# Side-chain swaps in a minibinder against a bacterial four-helix bundle protein

The starting design was a 66-residue helical minibinder that lay with helices 1 and 3 against its target, a bacterial four-helix bundle protein.

Target: MFKFENLKVWQKSLDFIDLIYSLTKNFPKEETFGLTSQTRRASVSVALNIAEGSGKTTNKEFRKFLHDSLGSLRESVTLLIICKRQILISNEQFLKAYAMAEEISKMIYKLGLKIID

Starting design: SIRALKRRLARFAVKYLREVRGLSEEEARRRVEEIIRSSKNDEEAADALVDLIYELLREKRRQAAS

Folding the sequences together gives this model.
């Protein structure tokens, strides 16, 4: 079992990725290399940055990857806003995904405070 | 850049193939190289690697739950 698997934020990031794959599953074919691809890529990067950071030997390196994970999370939210504006997802679906992203953002922030202290 | 992202994803895919499916490093690298080779460009390769990583993460989670 990898060290990062015990992190609540990493577990929540997997729930977020599951939701993104569910939402993008039936996007139009023309979005295969557009919004489908970009949204899935951004969401997976959240989890990968957390996992990679947790394996680093210094807190400075860990903080860098947590910042990168927040960047991927912001990218995911931006893409979800675009998906909602394009009517590819409902407002209810958007609000659910947005709430998960907010929760993960708060968890990353709190984790960053712990490793600074 | 998409090329840098592809390389990073390839590294993670090799790692997870080894940890989740028990592949040797050589077998994992070969599997990842085949995915990259079968892709038309770096963007398709990155997407295929993202999907593989997602499948491996789901499989790992299911193994932990059993």
């Amino acid at each position: 079992m990898f060290k990062f698997e015990n992190l609540k934020v990493w577990q929540k990031s997997l729930d977020f990725i599951d939701l993104i794959y569910s939402l993008t599953k039936n996007f139009p074919k023309e979005e295969t290399f557009g919004l489908t691809s970009q949204t899935r890529r951004a969401s997976v990067s959240v989890a990968l940055n957390i996992a990679e950071g947790s394996g680093k030997t210094t807190n400075k390196e860990f903080r860098k990857f947590l910042h990168d994970s927040l960047g991927s999370l912001r990218e995911s939210v931006t893409l979800l806003i675009i998906c909602k504006r394009q009517i590819l997802i409902s407002n209810e679906q958007f609000l659910k995904a947005y709430a998960m992203a907010e929760e993960i953002s708060k968890m990353i922030y709190k984790l960053g405070l712990k490793i600074i202290d | 850049s998409i090329r840098a992202l592809k390389r990073r994803l390839a590294r993670f895919a090799v790692k997870y193939l080894r940890e989740v499916r028990g592949l040797s490093e050589e077998e994992a690298r070969r599997r990842v190289e085949e995915i990259i080779r079968s892709s038309k460009n770096d963007e398709e390769a990155a997407d295929a690697l993202v999907d593989l990583i997602y499948e491996l993460l789901r499989e790992k989670r299911r193994q932990a739950a059993s």

Binder helix 1 reached target F2, F4, R41, L48, N49 and E52. Helix 3 ran from target F33 past R41, V44 and Y21 to L14 and W10, mixing nonpolar packing with salt bridges and hydrogen bonds.

All structures and binding effects described here were computed, and none was measured. Each design was compared with its parent, the best design up to that point. Residues belong to the binder unless marked as the target's.

## 1. F12L/Y16I

In helix 1, F12 packed against target L48 and E52, and Y16 against target F2 and F4. Introducing F12L/Y16I decreased the predicted affinity. L12 retained only target L48, I16 made no lasting contact, and R61 lost its hydrogen bond to the backbone of target Q11. The smaller side chains probably could not cover the same surface as the rings.

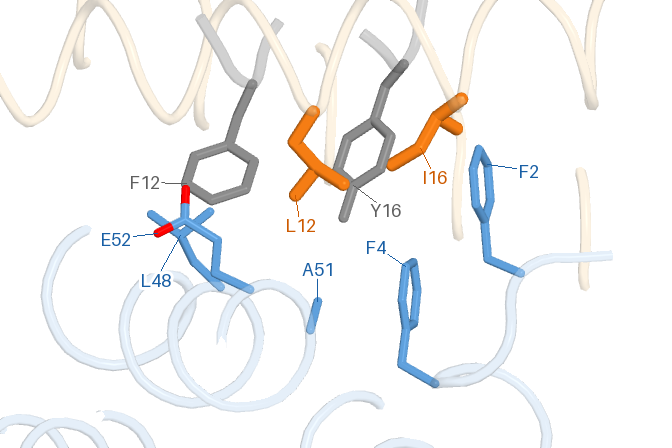
F12L/Y16I near target F2, F4, L48, A51 and E52, with old side chains in gray, new ones in orange and target residues in blue. These views use one predicted model apiece and draw its polar contacts as dashes; the text goes by what most predictions agree on, which may be fewer bonds.

## 2. V50Q

V50, in helix 3, rested on target R41 and V44. The V50Q variant's affinity was estimated to be close to the parent's. Q50 touched target R41 but not V44, and Y16 lost target F4. The site appeared to tolerate a polar side chain, but the swap was not kept.

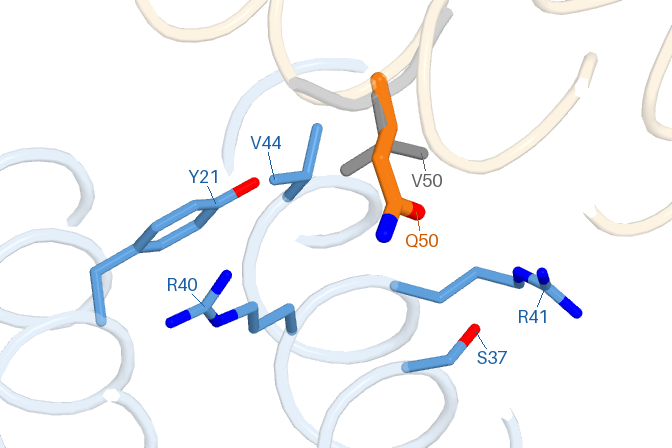
V50Q with target Y21, S37, R40, R41 and V44.

## 3. L5I

L5, early in helix 1, packed against target R41. The binder was modified through L5I, and its modelled affinity rose. I5 only grazed target R41, while Y16 lost target F4 and L57 lost target W10, so the contacts did not explain the gain. This design became the parent.

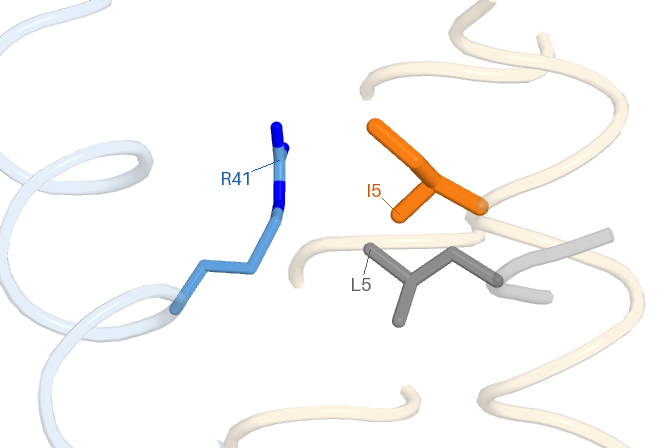
L5I beside target R41.

## 4. Y16M

In the new parent, Y16 lay against target L48. Introducing Y16M sharply decreased the computed affinity. M16 found no stable contact, F12 lost target E52 and I53 lost target L48, although L57 regained target W10. The ring may have supported neighbouring packing in a way that a flexible methionine could not.

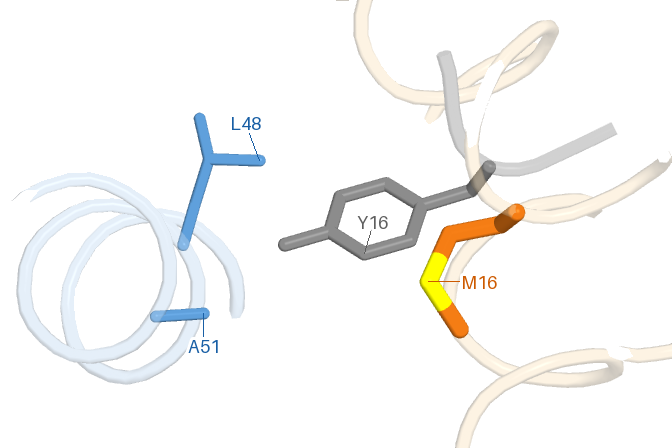
Y16M with target L48 and A51.

## 5. I2M/Y16M/R29E

I2 brushed target R41, Y16 packed against target L48, and R29, in helix 2, had no steady contact. This variant's affinity was estimated to be lower than the parent's. M2 packed against target R41, but neither M16 nor E29 engaged the target, and I53 again lost target L48. The drop was milder than with Y16M alone, suggesting partial compensation by one or both added swaps.

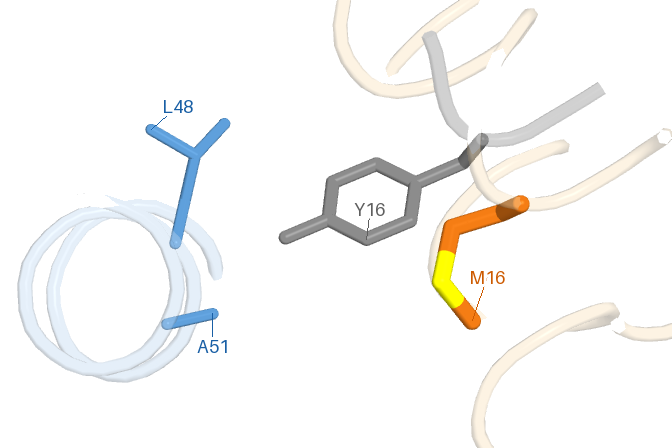
Y16M, one of this design's swaps, with target L48 and A51.

## 6. E19V

E19, in helix 1, had no persistent target contact in the parent. With E19V, the modelled affinity fell. Yet V19 packed against target F2, Y16 regained target F4 and L57 regained target W10. These contacts did not account for the loss, which might instead reflect valine's weaker preference for helices.

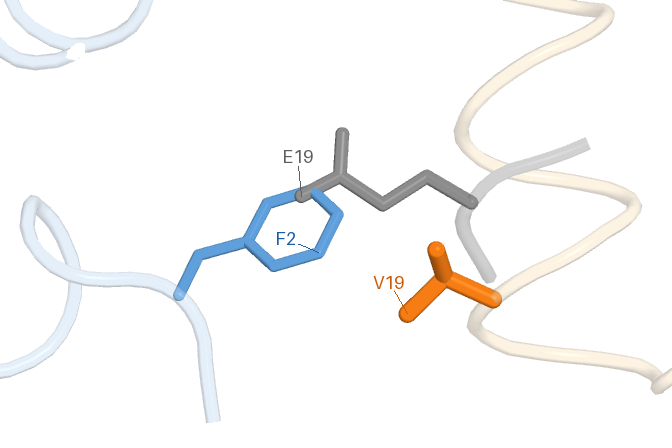
E19V beside target F2.

## 7. L57I

L57, in helix 3, packed against target L14. Introducing L57I greatly decreased the predicted affinity. I57 still touched target L14, so the contacts offered no explanation. Isoleucine branches closer to the backbone than leucine, and that shape may have fitted this nonpolar site poorly.

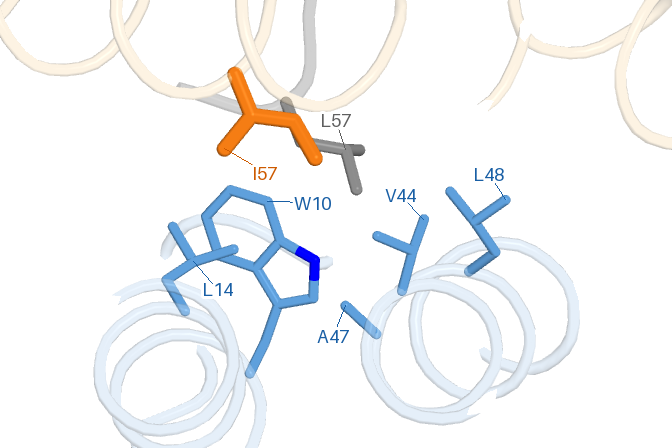
L57I among target W10, L14, V44, A47 and L48.

## 8. E43A/D47Q/L57G

In helix 3, E43 skimmed target F33 and R41, and L57 rested on target L14. D47 formed a hydrogen bond with target S37 and a salt bridge with target R41. The variant's affinity was estimated to be far below the parent's. No reliable pose emerged, so new contacts could not be assigned. Glycine removes packing and tends to destabilize helices, making L57G a plausible contributor, but it was not tested alone.

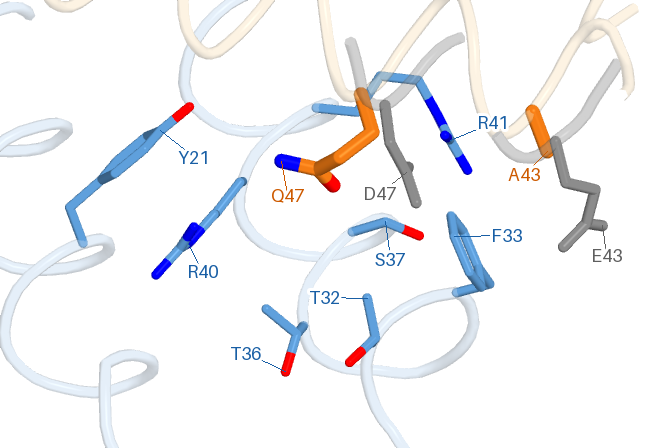
D47Q and E43A with target Y21, T32, F33, T36, S37, R40 and R41.

## 9. F12L

F12 spanned target L48 and E52. The binder was modified through F12L alone, and its computed affinity fell. As in design 1, L12 kept target L48 and lost E52, suggesting that phenylalanine's broad ring fitted this pair better.

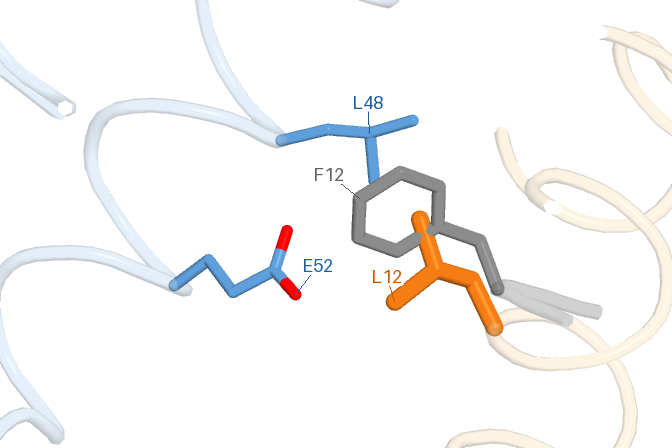
F12L with target L48 and E52.

## 10. V50T/A64L

V50 packed against target R41 and V44, while A64, near the end of helix 3, made no regular contact. Introducing V50T/A64L greatly increased the predicted affinity. T50, similar in shape to valine, kept both contacts. L64 reached target W10, and K15 gained a salt bridge with target E52. Covering the tryptophan with a larger nonpolar side chain was a plausible benefit, though neither swap was isolated. Both were carried forward.

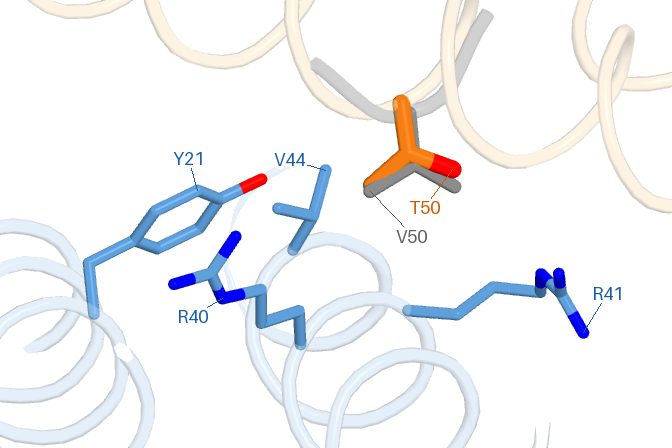
V50T with target Y21, R40, R41 and V44.

## 11. F12R/Y54I/R61L

F12 touched target L48 and E52. In helix 3, Y54 packed against target I17, D18 and Y21 and hydrogen-bonded to D18, while R61 lay on target W10 and L14 and paired with D15. The variant's affinity was estimated to be much lower than the parent's.

The binder adopted a different pose. R12 met target L14, D15 and D18, I54 met target W10 and A51, and L61 met target R41 and V44. Changing these well-connected residues together probably removed the support for the original arrangement.

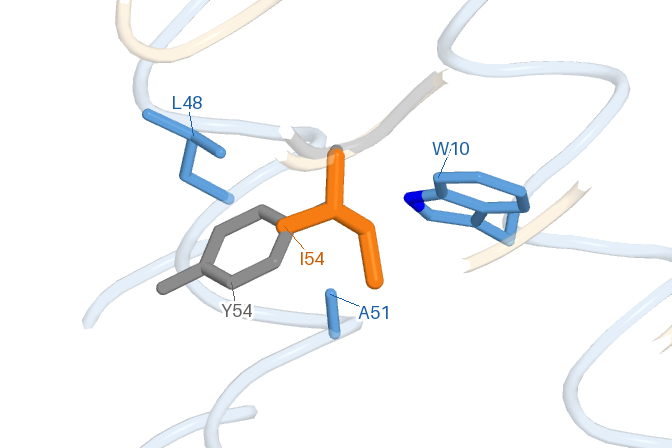
Y54I with target W10, L48 and A51, showing the old binder laid onto the new pose.

## 12. F12W/E43L/K60Y

F12 rested on target L48 and E52, E43 lightly touched target S37 and R41, and K60, in helix 3, packed against target W10. With these swaps, the modelled affinity fell. W12 kept target L48 and hydrogen-bonded to E52, L43 reached target F33, and Y60 stayed on target W10. K15 lost its salt bridge with target E52, possibly because of the bulkier W12, but no single swap could be blamed.

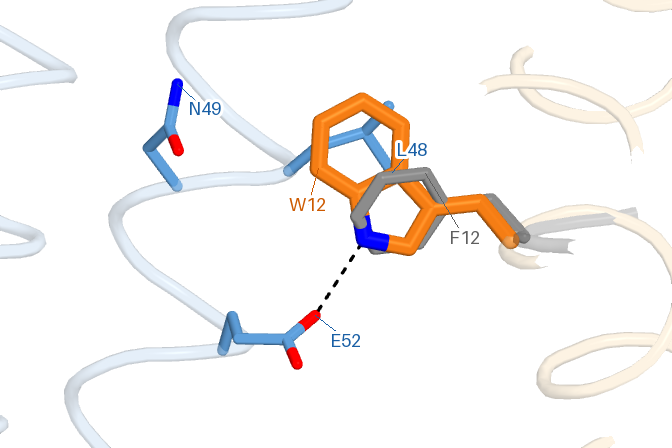
F12W with target L48, N49 and E52.

## 13. K60R

K60 lay against target W10. Introducing K60R decreased the predicted affinity. R60 instead packed against target E5 and formed a salt bridge with it, and R61 gained a hydrogen bond to target Q11. These polar contacts, which compete with water, apparently did not make up for leaving the tryptophan.

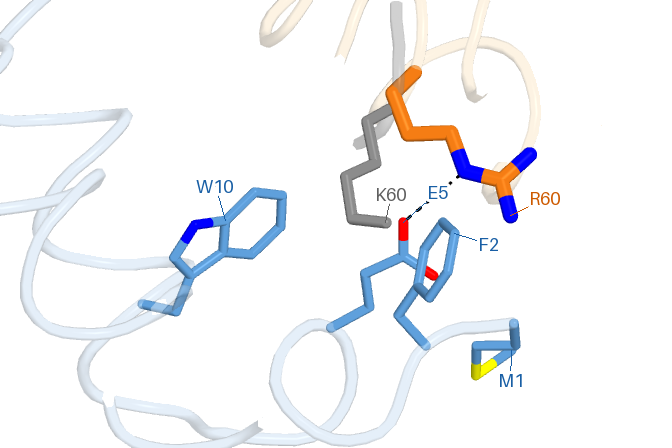
K60R with target M1, F2, E5 and W10.

## 14. L9I/E43D/K60A

L9, in helix 1, grazed target R41, E43 grazed target S37 and R41, and K60 packed against target W10. This variant's affinity was estimated to be lower than the parent's. I9 remained marginal, and D43 gained a salt bridge and a backbone hydrogen bond with target R41. A60 scarcely reached target E5 and W10, so lost packing may have outweighed the new charge pair.

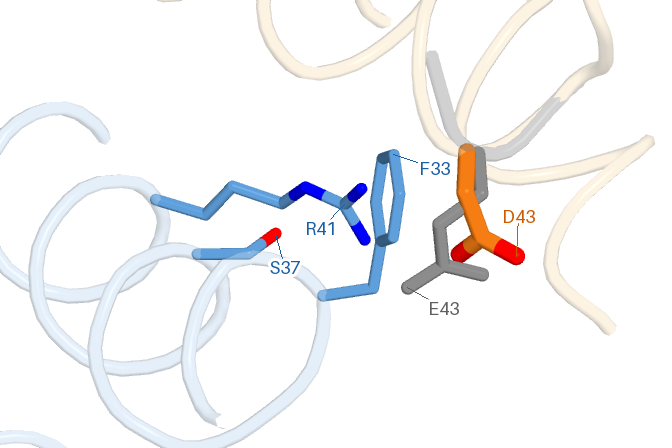
E43D with target F33, S37 and R41.

## 15. L9Q/E44A

L9 made only slight contact with target R41, and E44, in helix 3, packed against target F33. The binder was modified through L9Q/E44A, and its computed affinity held steady. Q9 brushed target R41 and L48, A44 still touched target F33, and R8 gained a hydrogen bond to target S45. Neither original side chain seemed essential, but the parent was retained.

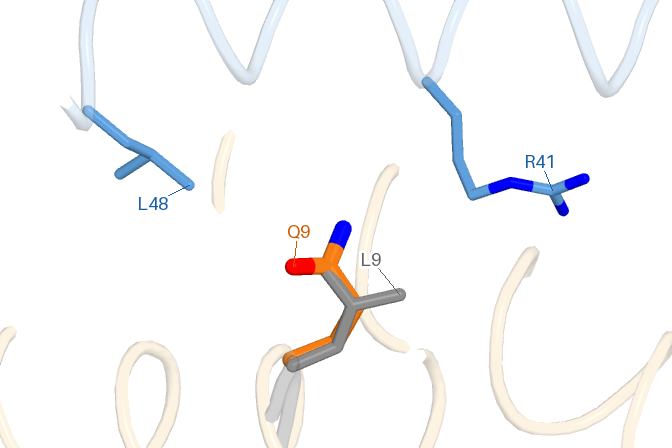
L9Q with target R41 and L48.

## 16. D47Y/I53L/R58Q

In helix 3, D47 touched target F33, hydrogen-bonded to S37 and formed a salt bridge with R41. I53 packed against target V44 and L48, and R58 just reached target D18. Introducing D47Y/I53L/R58Q increased the predicted affinity, and this design became the parent.

Y47 spread over target T32, F33 and S37 and hydrogen-bonded to R40. L53 kept only target L48, and Q58 hydrogen-bonded to target D18, against which Y54 no longer packed. I5 and L9 settled onto target R41, and T50 onto target R40. Broader packing may have more than replaced the salt bridge, although the swaps were not separated.

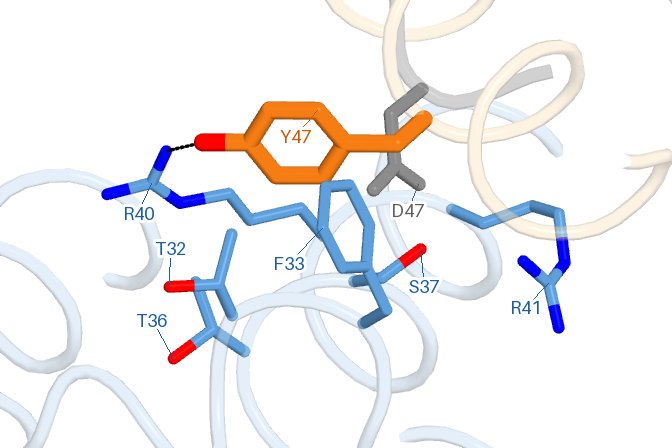
D47Y with target T32, F33, T36, S37, R40 and R41.

## 17. A46E/D51L

In helix 3, A46 lightly touched target R41 and D51 hydrogen-bonded to target Y21. The variant's affinity was estimated to be close to the parent's. E46 packed against target R41 and formed a salt bridge with it, whereas L51 hardly touched target Y21. The gain and loss may have cancelled, and neither swap was kept.

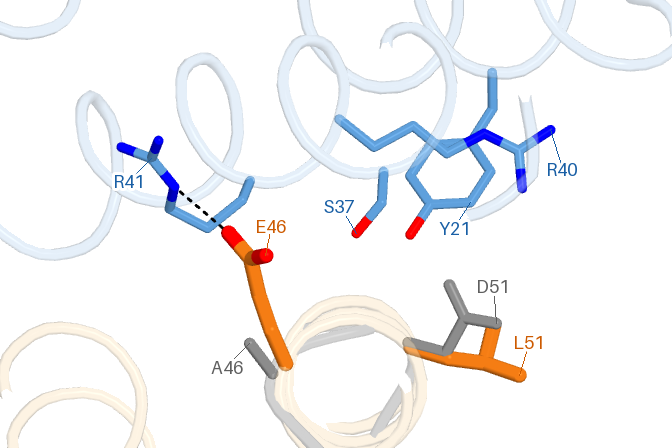
A46E/D51L with target Y21, S37, R40 and R41.

## 18. E44L

E44 rested on target F33. With E44L, the modelled affinity fell. L44 also packed against target F33, leaving the result unexplained by contacts. Because alanine was tolerated here in design 15, leucine's branched bulk seemed a likelier cause than the lost charge.

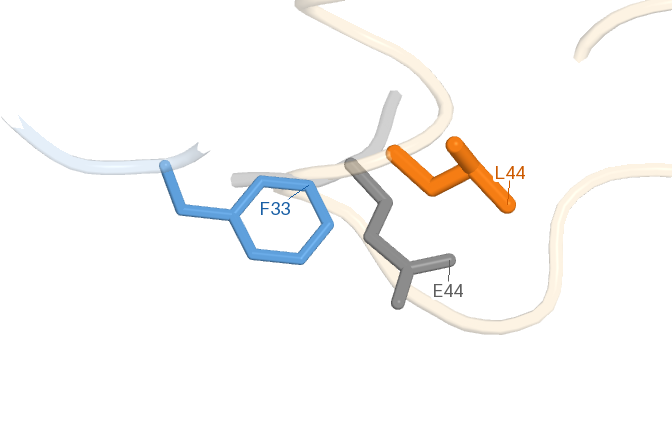
E44L beside target F33.

## The final design and what the target favors

Design 16 was the best overall, carrying L5I/D47Y/V50T/I53L/R58Q/A64L. Its interface was modelled with confidence, and its predicted affinity was far above that of the starting design.

Final design: SIRAIKRRLARFAVKYLREVRGLSEEEARRRVEEIIRSSKNDEEAAYALTDLLYELLQEKRRQLAS

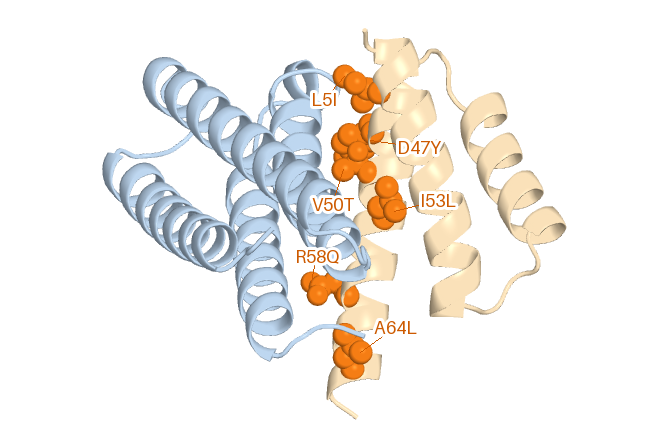
The final complex, with the target in pale blue, the binder in pale orange and side chains that differ from the start as orange spheres.

On helix 1, the predictions favored isoleucine at position 5, beside target R41, and the rings of F12 and Y16 on target L48, with K15 pairing with target E52. On helix 3, they favored leucine at 57, on target W10, L14 and L48, and lysine at 60, on target W10. Y54 and R61 remained central, combining packing with polar bonds to target D18 and D15.

The improved designs also placed a large nonpolar L64 on target F2 and W10, a tyrosine at 47 over target T32 and F33, a compact T50 on target R40, R41 and V44, L53 on target L48, and a hydrogen-bonding Q58 at target D18. These swaps were supported only in combination.

The predictions argued against replacing the rings at 12 and 16 with non-aromatic side chains, and against valine at 19, leucine at 44, isoleucine at 57 or arginine at 60. Added salt bridges did not reliably raise computed affinity, and side-chain shape appeared to matter even where contacts were unchanged.